# A two-helix minibinder against a predicted metalloprotease

Our target is a predicted metalloprotease from the Streptosporangiaceae, or possibly one domain of it. Its site is built from several helices, a few short strands and surrounding loops, many of them rich in acidic residues.

Here is the target: MKRALIILSGIVAVMLPYGTAHAYPIKNNTLTVNAIYSSGALNTTECPEKPIKRRNVKLAEAYVKVVVGCLNTTWAAQFEKSGQAFRRPKLKLVTKPPAKFCALKWDQSEQDAYYCDQTETIFIVLGNDLLDDPSDLYLFNLVSMEYGQHVQTLTDIYSEYEEIDFRNKKELQEQGRRYQLQNNCFGAAFLASVWNSLDRSSADWKLLLSQVKDWTDKDNATRTNIAYWMNQGFSTGDPGACNTWAASVKRVA

And here is our 66-residue starting binder: MRRFDLFYQRQMLRLLLEKVAKQLKRNNGDDDDDDDFFFSFSSSSSSSSDSKDLLRIYRELFEAFR

Computed backbone of the complex, before any changes:
């Protein structure tokens, strides 16, 4: 009667050995085997830096608009190579963040950029903190990284990141790090693709990397790993070097 | 200058908060009242074990985000 089913229940109890220990392999194909990863290096193009001056909002707006135009050109060509549908993001330039962004309340007085997948919009906050010293690659890289989130939206990486399960906060945090490291890497790959048109040197690249902080909160990746993925993008110019979803846990810690 | 710190911290917390909020809505089977869902988080009546874990994580992330 139920005795044979109890034996099968014992088999079910054997099934209770808790799945992967910690570093579960992410099995989602959109995350680990995306067509964007096999689309080849970004086309080498020109994106000369426009002038930008301390506390000059109009110059900063023009600077960002040119960078986004270059990003549109480069990534549109890449999506044709990958066979995925491309849409340009909306760009909104403000001097003060809105009270709500992408349906969430924000304390954004000290943040410089956002991306909203729901409206496919890049927001750049041209505030005093950003414009007090605008001469380094920070703003160029910032815009490029936010565009990396648009790439993650158009390739369905963001929607699948939201859908995959996690067992605990550590797994949730790891998934978030994989997502953010990837858009950092996509941004750096774009910088590489236009590098010959920038009047910049390896010292400028090293200065940008030196601004990366080591956090203790475990939400963010280590400075070493952030720099690793930025350098993977910068040295290759290839979104295929940015597959953080297939990378070892050590590389996304 | 701490602008890079705030950028990374806020971006990451937003990404984690949005994912947890979406999974809370999925697990509760809500009829999709976006504003009511977020507004009622502090007074949640959901009792599923997955929902309790997600709500706790959401509260921890929201407090860090604030």
């Amino acid at each position: 009667m139920k005795r044979a089913l109890i034996i099968l229940s014992g088999i079910v109890a054997v099934m209770l050995p808790y799945g992967t220990a910690h570093a579960y392999p992410i099995k989602n194909n959109t995350l680990t085997v995306n067509a964007i990863y096999s689309s080849g290096a970004l086309n080498t193009t020109e994106c000369p830096e426009k002038p930008i001056k301390r506390r000059n909002v109009k110059l900063a707006e023009a600077y960002v608009k040119v960078v986004v135009g270059c990003l549109n050109t480069t990534w549109a060509a890449q999506f044709e190579k990958s066979g995925q549908a491309f849409r340009r993001p909306k760009l909104k330039l403000v001097t003060k963040p809105p009270a709500k962004f992408c349906a969430l309340k924000w304390d954004q007085s000290e943040q410089d950029a956002y991306y909203c997948d729901q409206t496919e919009t890049i927001f750049i906050v041209l505030g005093n903190d950003l414009l007090d010293d605008p001469s380094d690659l920070y703003l160029f890289n910032l815009v490029s990284m936010e565009y990396g989130q648009h790439v993650q939206t158009l390739t369905d990486i963001y929607s699948e990141y939201e859908e995959i399960d996690f067992r605990n906060k550590k797994e949730l945090q790891e998934q978030g790090r994989r997502y953010q490291l990837q858009n950092n890497c996509f941004g750096a790959a774009f910088l590489a693709s236009v590098w010959n048109s920038l009047d910049r040197s390896s010292a400028d690249w090293k200065l940008l990397l030196s601004q990366v902080k080591d956090w203790t909160d475990k939400d963010n990746a280590t400075r070493t790993n952030i720099a690793y993925w930025m350098n993977q993008g910068f040295s290759t110019g290839d979104p295929g070097a940015c597959n953080t979803w297939a990378a070892s846990v050590k590389r996304v810690a | 200058m701490r602008r890079f710190d705030l950028f990374y911290q806020r971006q990451m917390l937003r990404l984690l908060l949005e994912k947890v909020a979406k999974q809370l809505k999925r697990n509760n089977g809500d009829d999709d009242d976006d504003d009511d869902f977020f507004f009622s988080f502090s007074s949640s009546s959901s009792s599923s074990s997955d929902s309790k874990d997600l709500l706790r994580i959401y509260r921890e992330l929201f407090e860090a985000f604030r």

Every structure and binding effect I describe is a computational prediction, not a measurement.

The binder's first helix lies along the site, with a few contacts from the second. Residues numbered up to 66 belong to the binder, and those above 100 to the target. In each trial, a script makes swaps in the best design so far, which I call the template.

## The middle of the first helix

Trial 1 pairs Q9I with Q11A. Q9 only grazes D217 and N220, while Q11 hydrogen-bonds to E146 and the backbone of A113. Relative to the template, the pair weakens the predicted association. I9 rests against W215, but A11 makes neither hydrogen bond, probably leaving a polar spot unsatisfied.

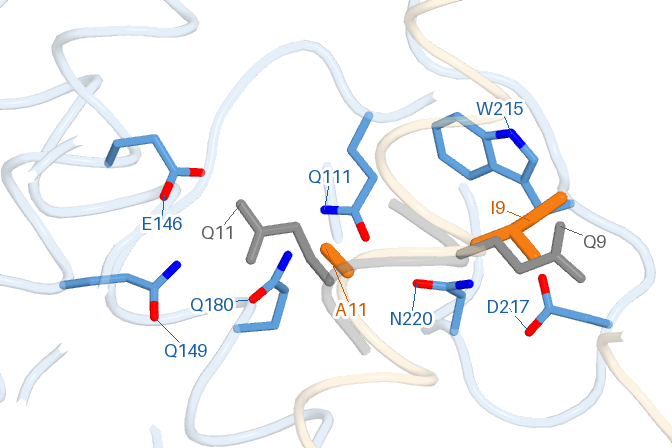
Q11A and Q9I near target E146, W215 and N220, with old side chains gray, new ones orange and target residues blue. Dashes in these pictures mark polar contacts in a single prediction; a bond that most other predictions lack is treated as absent in the text.

Trial 2 makes M12L and E18F. M12 lies against G176, R177, Q180 and D219. E18 touches L104 and hydrogen-bonds to Y158, close to the like charges of D117 and E162. Benchmarked against the template, this variant ranks lower for predicted binding. L12 gains N220 but loses R177 and Q180, and F18 keeps only L104. Either loss could be responsible.

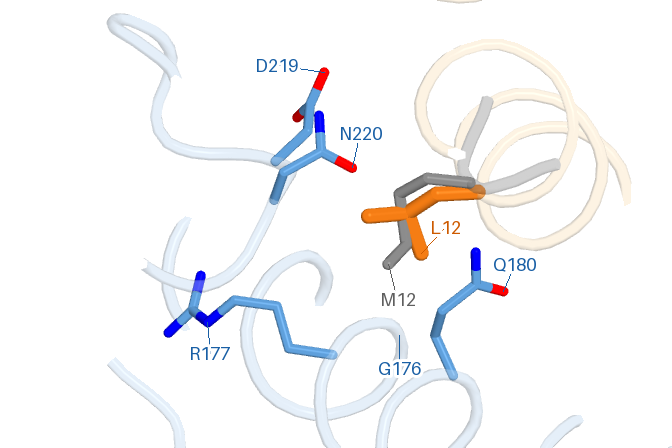
M12L beside target G176, R177, Q180 and D219.

Trial 3 changes that same methionine with M12Y and adds F62Y, where the phenylalanine has no lasting target contact. The change seems to help predicted binding. Y12 spreads across Q173, G176, R177, D219 and N220, and hydrogen-bonds to the backbones of Q173 and D219. Y62 stays clear of the target, so I suspect Y12, though the swaps are not tested separately. Both enter the template.

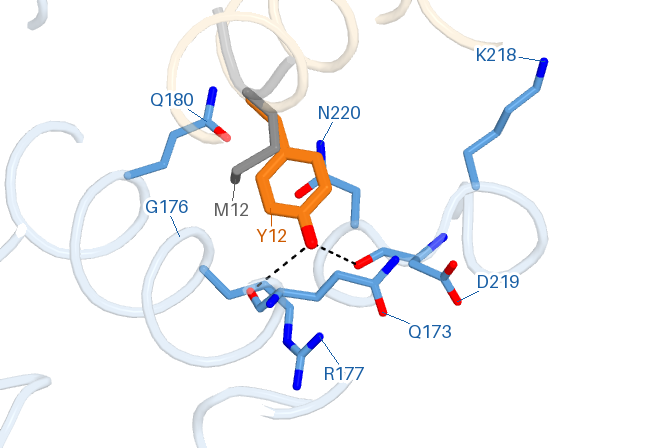
M12Y among target Q173, G176, R177, D219 and N220.

Trial 4 combines D5Q with Y12N. D5 touches K213 and hydrogen-bonds to its backbone, and Y12 makes the contacts we just saw. With these on the binder, computed binding is down. Q5 touches K213 and W215 without that bond. N12 bonds to D219 and N220 but leaves Q173, G176 and R177, suggesting that a small polar group cannot replace the ring.

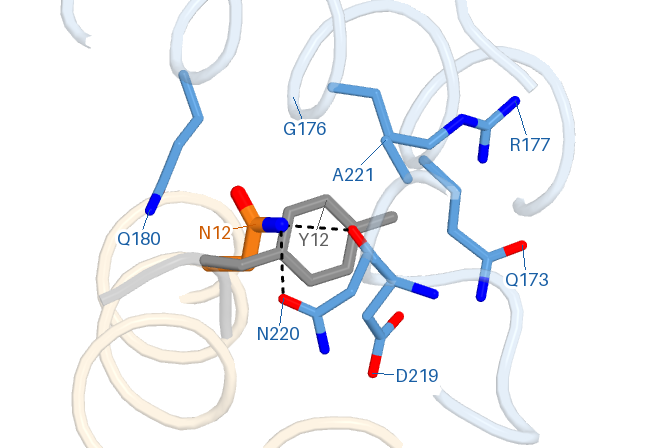
Y12N near target Q173, R177, D219 and N220.

## The start of the helix and the flanking contacts

Trial 5 brings R3Y and L17N. R3 forms a salt bridge with D136 and leans on Y138, while L17 sits against W106. Swapping these in is predicted to leave a much weaker binder. Y3 touches D129 instead, and N17 loses hold of the target. Giving up both a charge pair and a hydrophobic contact probably explains the drop.

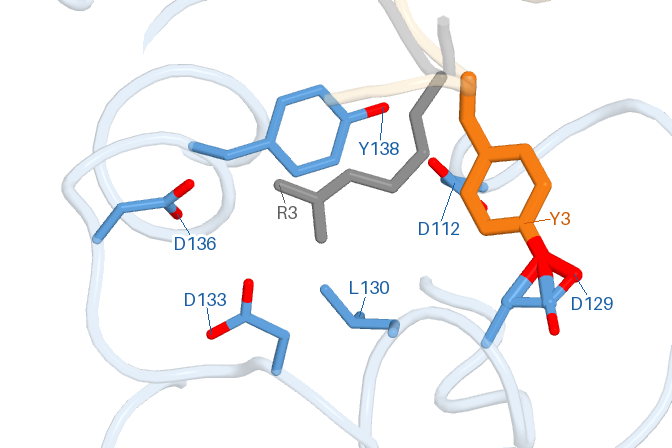
R3Y near target D129, D136 and Y138.

Trial 6 makes L17E, again at the W106 contact, and E60W, at the second helix's salt bridge to K169. If these are made, modelled binding is likely to be poorer. E17 still touches W106, though a carboxylate suits an aromatic face less well. W60 meets K169 and Q173 but cannot pair charges, and the bridge from K22 to E162 also disappears.

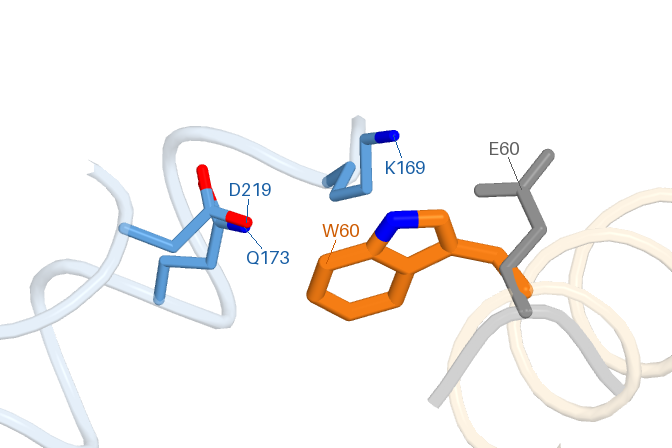
E60W beside target K169 and Q173.

Trial 7 makes R3M, R10L, L17Q and K22P. R3, R10 and K22 form salt bridges with D136, E110 and E162 respectively, and L17 touches W106. The predicted association weakens sharply against the template. The binder has no reliable placement, so we cannot read new contacts. Removing three positive charges and putting proline in a helix are both plausible causes.

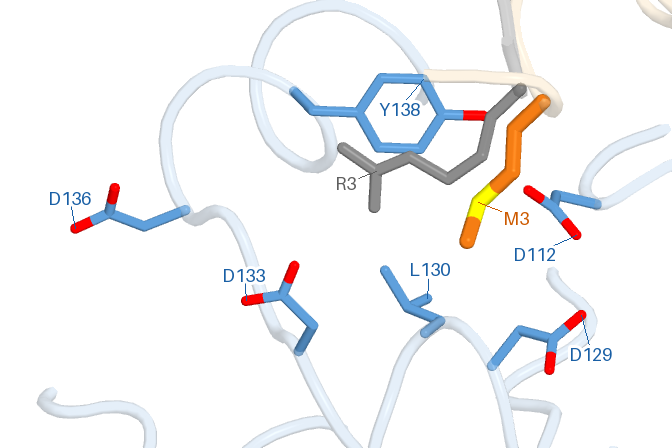
R3M, with target D133, D136 and Y138.

Trial 8 pairs F4Y with L16E. F4 nestles among Y138, M145, Q211 and V212, and L16 lies on L172 and Q173. This variant ranks far below the template for predicted binding. Y4 trades M145 and V212 for L208 and a hydrogen bond to N141. E16 keeps its neighbours but puts a charge against L172. Binder residues D5, Y8 and Y12 each lose a hydrogen bond, so the helix may sit less snugly.

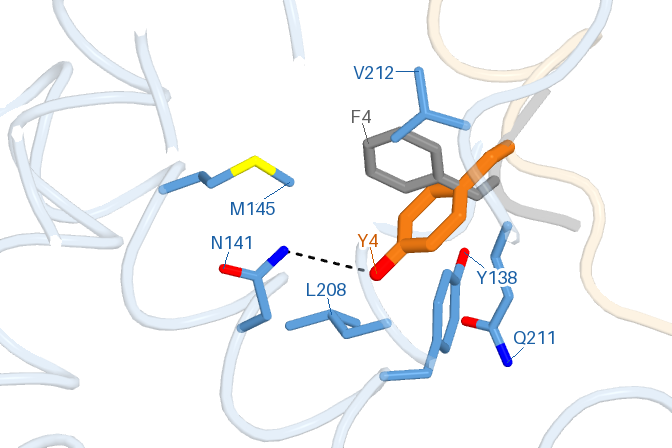
F4Y among target Y138, N141, M145 and V212.

Trial 9 makes F4M, Y8T, R10Q and F65L. F4 occupies the patch just described. Y8 touches M145, Q180, N220 and I226 and hydrogen-bonds to N184, while R10 pairs with E110 and F65 meets W106. In the prediction, the change seems to hurt. M4 keeps only Y138, T8 just brushes W215, Q10 has a hydrogen bond in place of the salt bridge, and L65 loses contact. Three aromatic rings go at once, probably taking much buried surface with them.

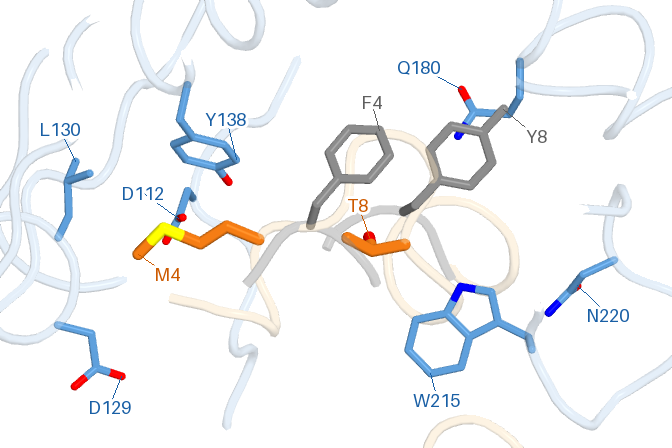
Y8T and F4M near target Y138, Q180 and W215.

Trial 10 tries Q9M and R26K. In this template, Q9 touches W215 and hydrogen-bonds to N220, and R26 pairs with E163. With these swaps, computed binding is down. K26 keeps the bridge and M9 keeps W215, so the missing N220 bond is a likely cost. L17 also slips off W106.

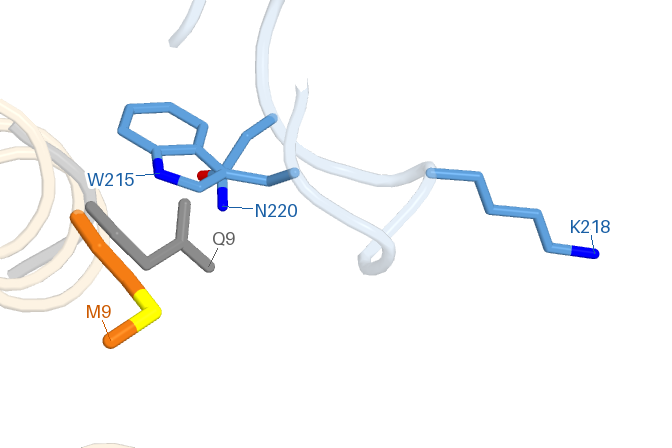
Q9M beside target W215 and N220.

Trial 11 makes R3Y, D5E, Y8P and L54Y. The old residues contact D136, K213, the pocket around N184, and F166 respectively. We expect this set to leave a far weaker binder. Y3 and E5 make no lasting contact, and P8 touches only W215. Y54 adds a hydrogen bond to D165, apparently too little to offset an emptied pocket and a proline that probably distorts the helix.

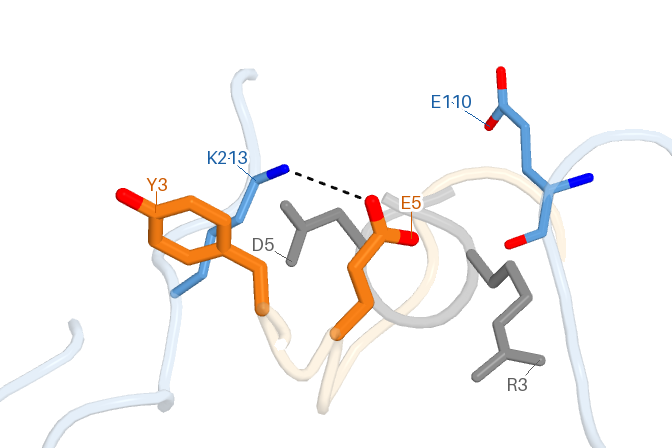
R3Y and D5E with target E110 and K213, the old binder laid onto the new pose.

## The acidic loops along the site

Trial 12 pairs K19Y with Q23I. K19 reaches in among Y161, E162, F166 and L172, hydrogen-bonding to Q175 and the backbones of Y161 and I164. Q23 bonds to the backbone of E162. If both are made, predicted binding is likely to be much poorer. No dependable pose emerges, perhaps because neither replacement can reproduce that hydrogen-bond network.

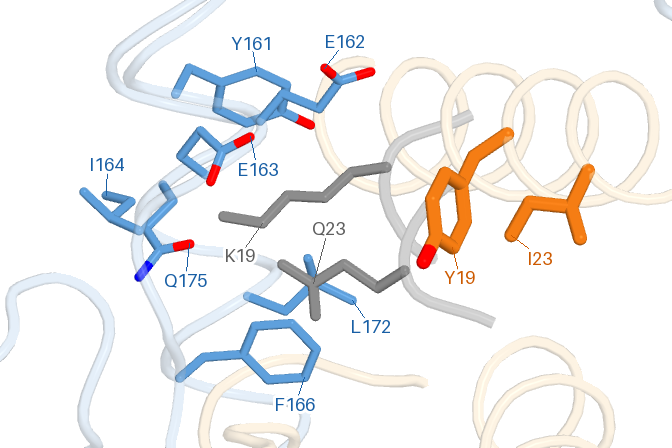
K19Y and Q23I near target Y161, E162, I164 and Q175, the variant laid onto the earlier design's pose.

Trial 13 makes F4R, L6R, Q11E and Q23K. F4 sits by Y138 and M145, L6 grazes E110, Q11 bonds to A113 and E146, and Q23 to E162. Relative to the template, these strengthen the predicted association. Three salt bridges appear: R4 with D136, R6 with E110 and K23 with D165. R4 also keeps Y138 and hydrogen-bonds to Q211, while E11 bonds to Q111 and Q149 despite the like charge of E146. Matching the acidic loops probably helps, though we cannot credit any one swap. All four enter the template.

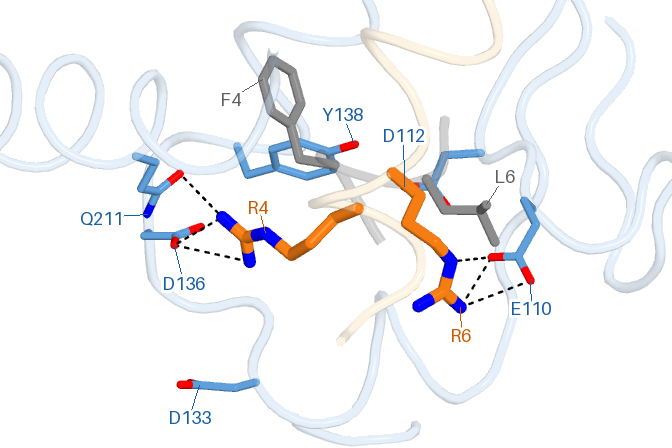
F4R and L6R near target E110, D136, Y138 and Q211, the old binder laid onto the new pose.

Trial 14 makes D5A, Y8R, Y12M and K52R. D5 now sits by the like-charged D214, Y8 lies against Q180, N184, W215 and I226, Y12 bonds to Q173 and D219, and K52 has no lasting contact. This variant ranks below the template for predicted binding. A5 removes a repulsion, R52 stays off the target, and R8 gains a bridge to E146 and extra hydrogen bonds. But R8 loses I226 and M12 lacks the backbone bonds, suggesting that the tyrosines fit better.

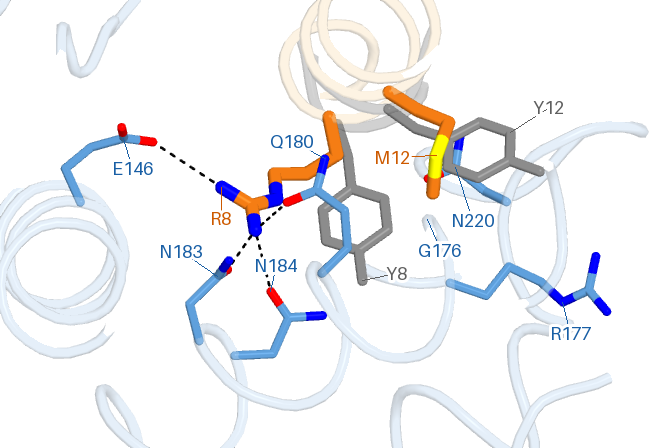
Y8R and Y12M near target E146, R177, Q180 and N184.

Trial 15 brings R10F, V20Q, K22M and F65W. R10 touches E110, V20 lies on L172, K22 pairs with E162, and F65 meets W106. The change seems to hurt predicted binding badly. F10 shifts to Q111, Q20 shifts to F166, M22 hardly reaches E162, and W65 loses contact. Lost positive charge and displaced hydrophobic contacts probably add up.

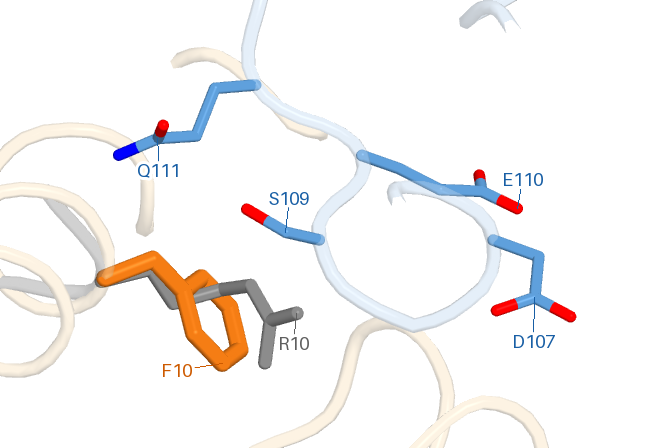
R10F beside target E110 and Q111.

Trial 16 pairs E18D with D53M. E18 now only skims L104, W106 and Y158, and D53 has no lasting contact. With these on the binder, computed binding is roughly flat. D18 brushes L104 and M53 touches R167, so both positions look peripheral. The template stays.

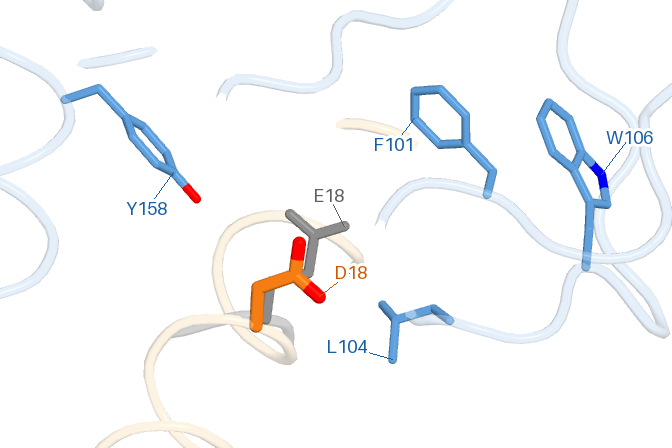
E18D near target L104, W106 and Y158.

## The whole interface

The best design comes from trial 13 and carries F4R, L6R, Q11E, M12Y, Q23K and F62Y. It is predicted to bind far better than the start, with a confidently modelled interface.

Here is its sequence: MRRRDRFYQREYLRLLLEKVAKKLKRNNGDDDDDDDFFFSFSSSSSSSSDSKDLLRIYRELYEAFR

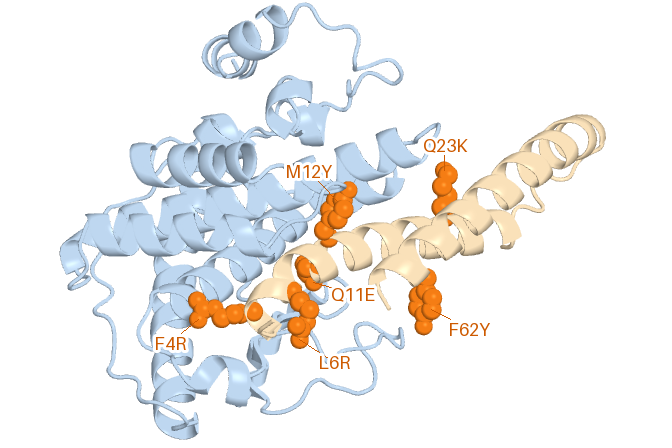
The final complex, target pale blue and binder pale orange, with side chains that differ from the start as orange spheres.

So what does this target want? Every trial combines swaps, so single positions remain inferences. In the centre, the predictions favor tyrosines at binder positions 8 and 12, combining broad packing with hydrogen bonds, and polar partners at 9 and 11. They favor positive side chains toward the acidic loops, at 3, 4, 6 and 10 near one end of the helix and 22, 23 and 26 near the other, with K19 reaching the target's backbone.

Elsewhere, they favor keeping hydrophobic side chains at 16 and 20 against L172 and at 17 and 65 against W106, along with E60 opposite K169. They argue against helix prolines, shrinking the central tyrosines, polar replacements for those hydrophobic contacts, and stripping positive charge from either end.